Our starting design was a 65-residue minibinder that lay against its target, an S-protein homolog from Cannabaceae, with one strand and one helix.

The target sequence: MLRLLQTCIMVTTLFSCAQAIVNERPQPPTQDRTLEQVEIKNILDGKQDLSVHCKSGDDDFGVHNLSYNATYSLSFRRNFRGTTLIECGFSWDWGKQSHHTDIYTPEGPNCRAPNKCLWYIIPSGPCLSHSNSFEYRCFPWDK

The starting binder: MTEVITILIKNSATEKQVDEILKFLQKMASRPPNSNKTYRVLSVSKPTQLPGTDLKKYKITVELQ

The predicted pose of the binder on its target:
Amino acid sequence: MLRLLQTCIMVTTLFSCAQAIVNERPQPPTQDRTLEQVEIKNILDGKQDLSVHCKSGDDDFGVHNLSYNATYSLSFRRNFRGTTLIECGFSWDWGKQSHHTDIYTPEGPNCRAPNKCLWYIIPSGPCLSHSNSFEYRCFPWDK
Amino acid sequence: MTEVITILIKNSATEKQVDEILKFLQKMASRPPNSNKTYRVLSVSKPTQLPGTDLKKYKITVELQ
Repeated sequence: MLRLLQTCIMVTTLFSCAQAIVNERPQPPTQDRTLEQVEIKNILDGKQDLSVHCKSGDDDFGVHNLSYNATYSLSFRRNFRGTTLIECGFSWDWGKQSHHTDIYTPEGPNCRAPNKCLWYIIPSGPCLSHSNSFEYRCFPWDK
Repeated sequence: MTEVITILIKNSATEKQVDEILKFLQKMASRPPNSNKTYRVLSVSKPTQLPGTDLKKYKITVELQ
């Protein structure tokens, strides 16, 4: 068990630097190490391109440009202390629109399968839904 | 066939922001971005405060075309 986790950590550090944490050591059964899955989808009016830049405390996921209807996916495991936070910057219209939102917080909904988190980026702010859900939670930009 | 879509919006949202969100979500509900289905919006509810939260709930009722 420990060797498998150590191997995953070594492979992860070489090819999966997007992980918010790298505590893939053997866990007590009660620790929540299940993979979180988040998708961010550009549904801006006028088919505008969306620039997305997400960061956690230890990881910078890079800038991703999304055409209309395109999706950016990220996957990660919660850190050992359950304090993982991912903040994303969203910009479009040549930077005339620039906003930030926490897309994953410790107190927020989980994004573990089958409950993948689907963030829809609309002009007024992001809306969160889950796989197979008819519920949207919308967070208007703070301006 | 009808479906009910639940929309939760923070209490801090202005009336203008709520109107913009609900207008946009009605468009998305009528023509979902990853679907070839079209729905007719039948109604949008008045808000209900969710107890113990900073969220108001709206319901959009749609009918498959």

Every structure and binding effect here was inferred by computation, and none was measured.

The binder's first strand paired with the target through backbone hydrogen bonds, from T6 and L8 to the target's F134, Y136 and C138. Alongside it, the first helix covered a patch that included the target's I43, Y120, I122 and P140. We compared each variant with the best design so far, which I'll call the reference.

## Positions 6 and 7

We began with T to W at position 6 and I to Y at position 7. Besides pairing with the target's backbone, T6 touched its E135, while I7 rested on its Y136. In this variant, predicted recognition of the target was poorer than in the reference, and neither mutation was kept. Y7 still reached the target's Y136, but W6 had no lasting contact, so lost strand pairing was a likely cause.

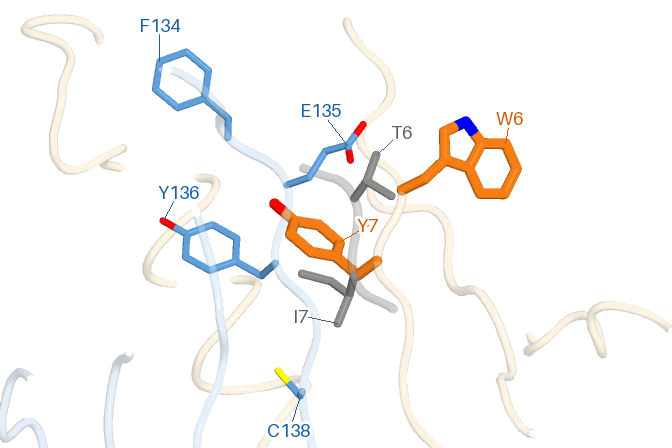
T to W at position 6 and I to Y at position 7 by the target's F134, E135, Y136 and C138, with old side chains gray, new ones orange and target residues blue. The close-ups each come from a single predicted structure, whose polar contacts are dashed; some don't hold up in repeat predictions, and the text doesn't count them.

## Positions 4 and 21

Next came V to L at position 4 and I to V at position 21. V4 grazed the target's F134, and I21, on the helix, sat against its I122, S124, C138 and P140. The prediction for this pair was no real change from the reference, which stayed. L4 remained peripheral, and V21 held only the target's I122 and C138, so a slightly smaller side chain seemed tolerable.

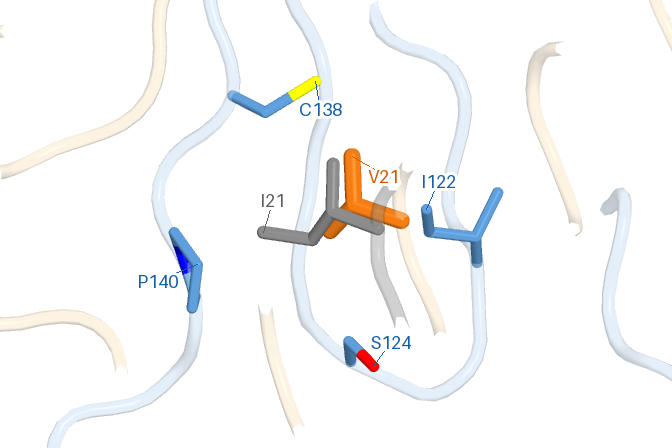
I to V at position 21, among the target's I122, S124, C138 and P140.

## Position 3

E to W at position 3 replaced a strand residue that leaned on the target's F134. Against the reference, it was predicted to leave binding about the same, and it was set aside. W3 met that same ring, apparently gaining little from being aromatic.

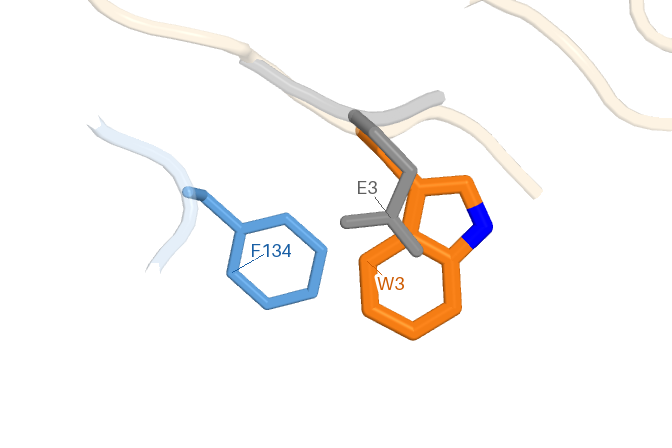
E to W at position 3, beside the target's F134.

## Position 8

L to K at position 8 changed a side chain that lay along the target's R137. Modelled recognition was about equal to that of the reference, so leucine stayed. K8 packed against the arginine despite their like charges, and the binder's L55 joined it. The backbone hydrogen bonds survived and probably mattered more than the side chain.

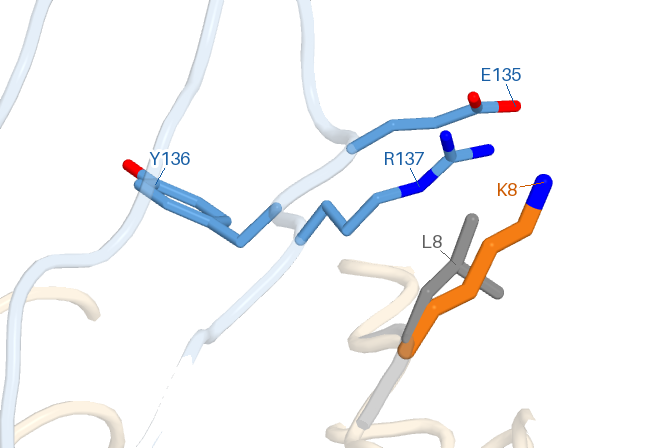
L to K at position 8, with the target's E135, Y136 and R137.

## Positions 4 and 5

Then we had V to I at position 4 and I to L at position 5. V4 only brushed the target's F134, whereas I5 covered its F134 and Y136. The computed result was essentially no change, and the reference stood. Both new residues repeated the old contacts, as one might expect of such similar hydrophobic side chains.

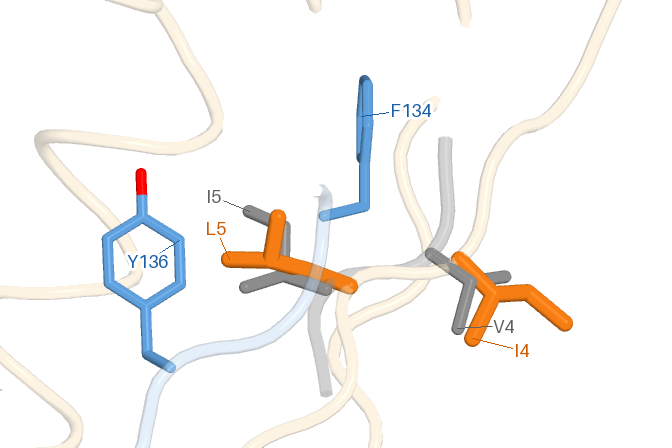
V to I at position 4 and I to L at position 5, near the target's F134 and Y136.

## Positions 8 and 28

This variant combined L to A at position 8 with M to D at position 28. L8 had touched the target's R137, and M28, on the helix, its Y120 and Y136. The pair was predicted to bind about as well as the reference and was not carried forward. A8 preserved both the strand pairing and the arginine contact. D28 found no stable partner, which suggested that the methionine had contributed little.

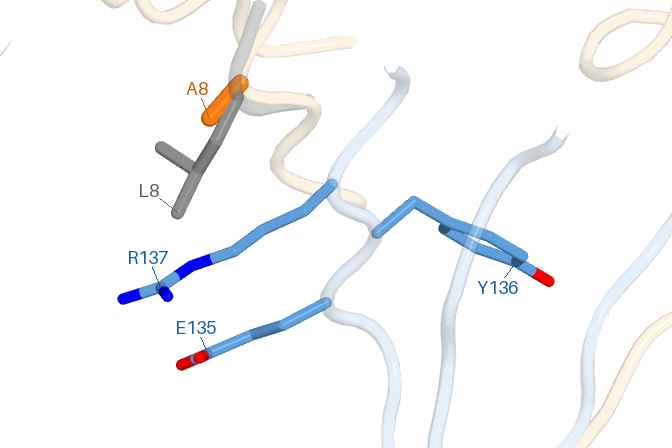
L to A at position 8, facing the target's E135, Y136 and R137.

## Positions 8 and 34

L to S at position 8, again beside the target's R137, came with N to Y at position 34, a loop site with no regular target contact. Predicted recognition roughly matched the reference, which we retained. S8 kept its backbone bonds but let go of the arginine. Y34 reached the target's L118, Y120 and N132 and hydrogen-bonded to that tyrosine. Perhaps the effects cancelled, or perhaps both were small.

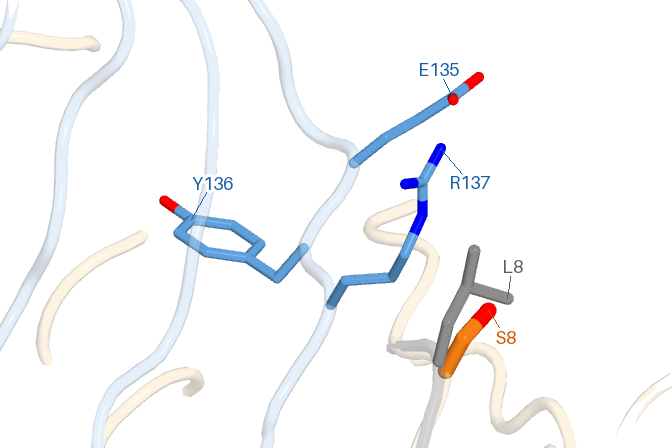
L to S at position 8, alongside the target's E135, Y136 and R137.

## Positions 20 and 33

Here the mutations were E to W at position 20 and P to S at position 33. E20, on the helix, hydrogen-bonded to the target's S124, while P33, in a loop, had no consistent partner. The prediction was a regression from the reference, and both were dropped. W20 lay on the target's D45, I122 and P123, and S33 stayed free. The new packing may not have repaid the lost hydrogen bond, though removing the proline could also have mattered.

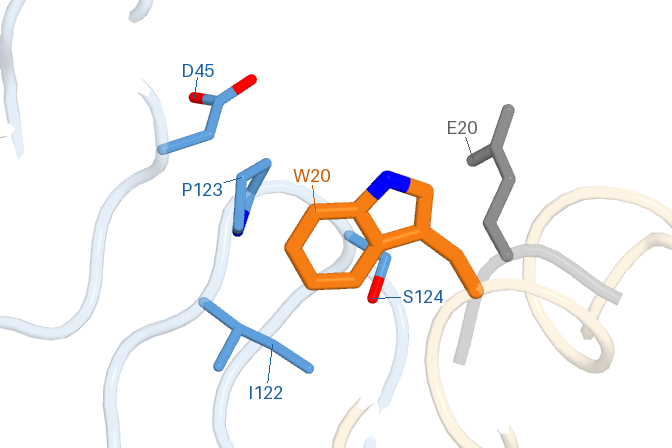
E to W at position 20, by the target's D45, I122, P123 and S124.

## Positions 17 and 25

Two helix mutations followed, Q to V at position 17 and L to Y at position 25. Q17 touched the target's P140 and hydrogen-bonded to the backbone of its W141; L25 rested on its Y136. Against the reference, this was predicted to be a far poorer binder, and it was discarded. It could not be placed reliably on the target, so we had no contacts to read. A lost hydrogen bond and crowding by tyrosine were both plausible causes.

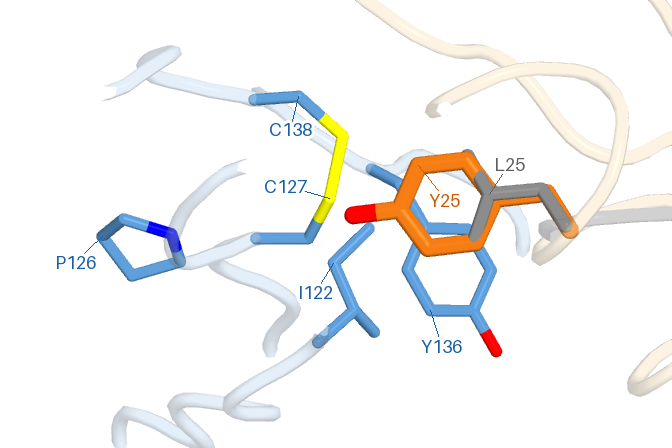
L to Y at position 25, with the variant laid onto the earlier design's pose, near the target's I122, C127, Y136 and C138.

## Position 33

P to D at position 33 altered that uncommitted loop residue on its own. Computed recognition was level with the reference, so proline stayed. D33 made no persistent contact either, and presumably had little to gain or lose.

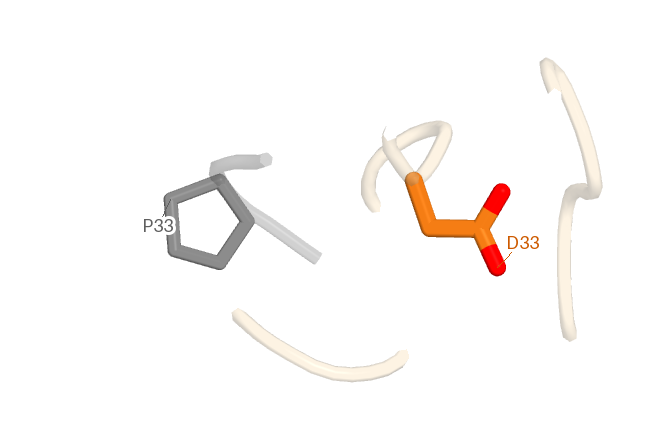
P to D at position 33, with the old binder laid onto the new pose and no target residue near enough to draw.

## Positions 9 and 20

I to Y at position 9 was paired with E to H at position 20. I9 had packed against the target's P140, and E20 had bonded to its S124. Predicted binding fell below the reference, and neither was kept. Y9 merely skimmed the target's C138, H20 touched its P123 and S124 without the hydrogen bond, and P33 reached its Y120. Losing that bond may again have hurt, but so may the lost packing at position 9.

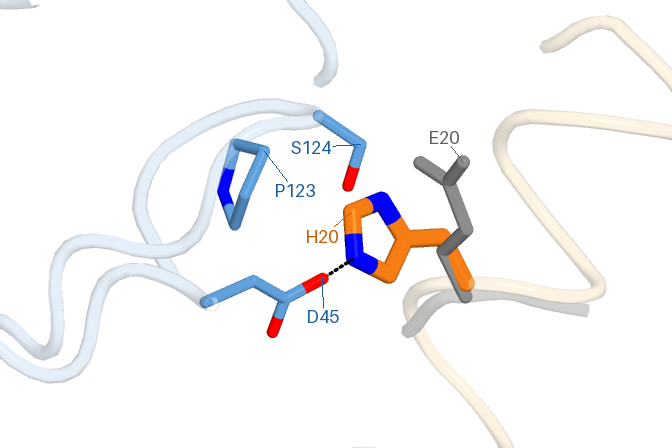
E to H at position 20, with the old binder laid onto the new pose, by the target's D45, P123 and S124.

## Position 28

M to E at position 28 replaced the methionine lying on the target's Y120 and Y136. This mutation was predicted to make a better binder, and the variant became the reference. E28 formed a salt bridge with the target's K41 and packed against its I43 and Y120. Elsewhere, F24 reached the target's L44, L25 its I122, and K27 hydrogen-bonded to its Y68, while I9 left its P140. Recall that aspartate had found no partner here: glutamate's extra carbon probably brought the charge within reach of the lysine.

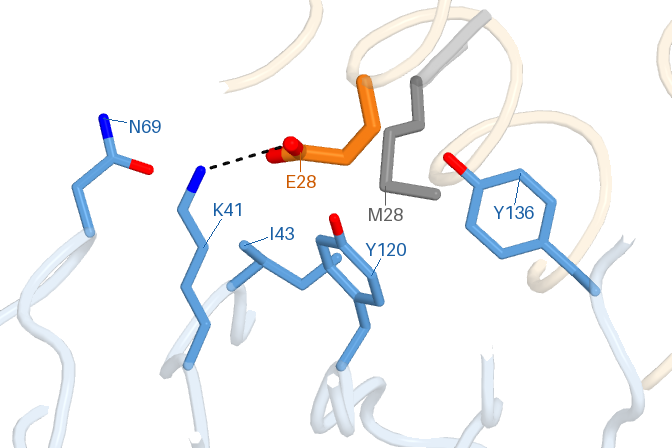
M to E at position 28, among the target's K41, I43, Y120 and Y136.

## Position 21

I to F at position 21 changed a residue that now touched the target's S124 and C138. Modelled recognition was poorer than in the reference, so isoleucine stayed. F21 met the target's C127 and Y136, and the binder shifted, with I5 leaving the target's F134, I7 its Y136 and A13 its P140. Although other contacts formed, the ring seemed too bulky for the original fit.

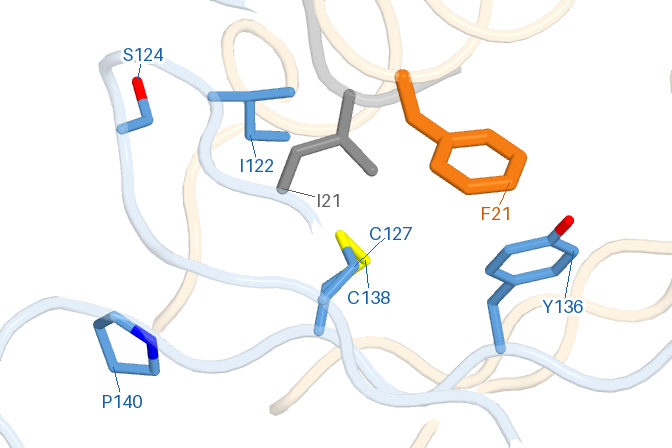
I to F at position 21, with the target's S124, C127, Y136 and C138.

## Positions 21 and 28

I to Y at position 21 came with E to K at position 28, replacing the contact with the target's S124 and C138 and the bridge to its K41. The prediction was a large regression from the reference, and both were rejected. The binder adopted a different pose, with Y21 on the target's F134 and E135 and K28 lacking a steady partner. Bulk at 21 and charge repulsion at 28 could each have contributed.

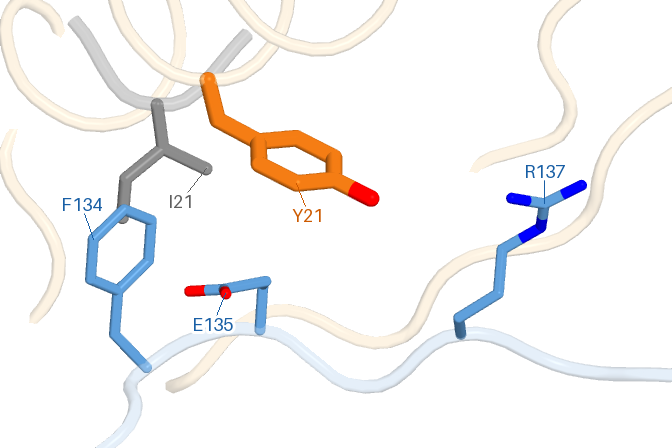
I to Y at position 21, with the old binder laid onto the new pose, near the target's F134, E135 and R137.

## Positions 8 and 28 again

Next were L to W at position 8 and E to W at position 28. L8 lay on the target's E135 and R137, and E28 bridged to its K41. Against the reference, these were expected to weaken binding, and they were left behind. W8 added a hydrogen bond to the target's E135. W28 touched its K41, I43 and Y120, while F24 lost some of its packing. Since position 8 had been forgiving, the missing salt bridge was the likelier explanation.

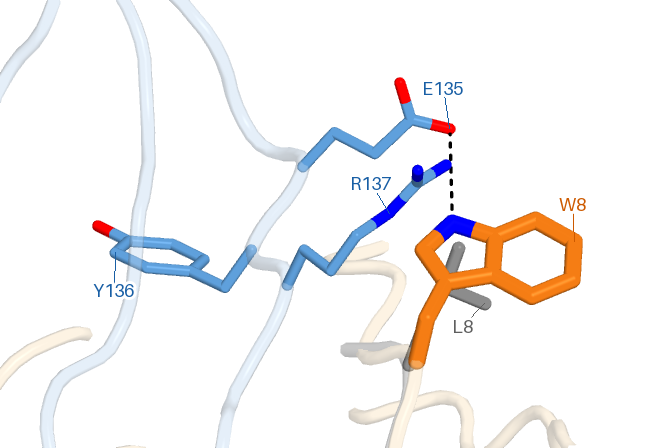
L to W at position 8, against the target's E135, Y136 and R137.

## Positions 3 and 55

E to L at position 3 was joined by L to V at position 55. E3 rested on the target's F134, and L55, on the third strand, just grazed its R137. Predicted recognition improved over the reference, and both mutations were carried forward. L3 and V55 kept the same partners, while I9 and Q17 gained packing against the target's P140, and E20 against its S124. The binder may have seated more snugly, but the local contacts did not explain why.

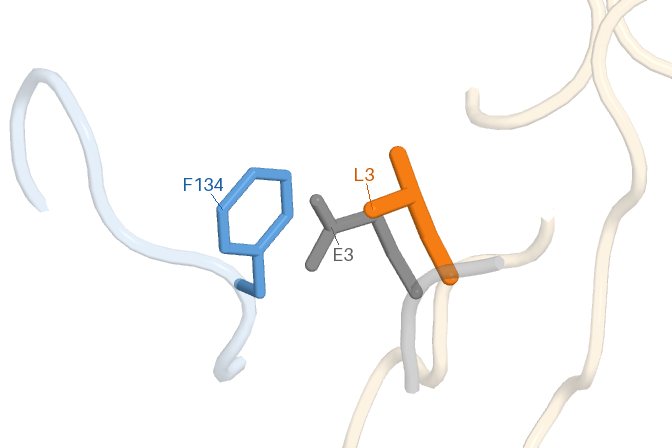
E to L at position 3, next to the target's F134.

## Positions 5 and 24

I to Y at position 5 came with F to E at position 24. I5 touched the target's F134 and Y136, and F24 spread across its I43, L44, D45, I122 and P123. The computed result was an improvement, and this became the reference. Y5 kept both aromatic partners, and I21 regained the target's I122. Yet E24 touched only that isoleucine, and K27 lost its hydrogen bond. Aromatic packing by Y5 may have helped, but the contacts gave no clear explanation, and neither mutation was tested alone.

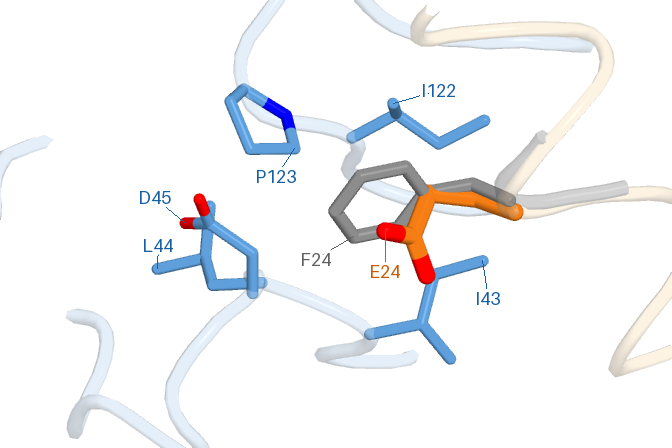
F to E at position 24, by the target's I43, L44, D45, I122 and P123.

## What the predictions favored

That variant was the best overall, predicted to bind far better than the start, with a confidently modelled interface. It carried L3, Y5, E24, E28 and V55.

Its sequence: MTLVYTILIKNSATEKQVDEILKELQKEASRPPNSNKTYRVLSVSKPTQLPGTDVKKYKITVELQ

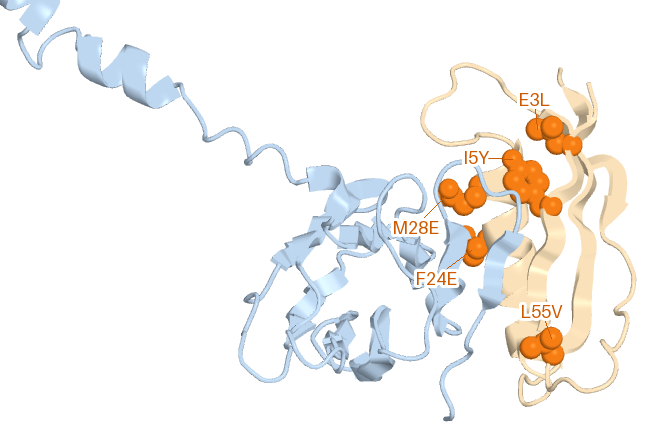
The whole final complex, with the target pale blue, the binder pale orange and side chains that differ from the start as orange spheres.

So what did this target want? The predictions favored a strand whose backbone, at positions 6 and 8, paired with the target's F134, Y136 and C138. The side chain at 8 could vary, while hydrophobic or aromatic residues at 3, 5, 7 and 9 covered the target's F134, Y136 and P140.

On the helix, they favored a compact aliphatic residue at 21 and glutamate at 28, opposite the target's K41, the only gain traced to a single mutation. The best design also kept hydrogen bonds from Q17 and E20, and L25 against the target's I122 and Y136. L3 with V55, and Y5 with E24, were supported only as pairs.

The predictions argued against an aromatic ring at 21. With less certainty, because these mutations came in pairs, they also disfavored lysine or tryptophan at 28, large rings at 6, 7, 9 or 25, and giving up the hydrogen bonds at 17 and 20.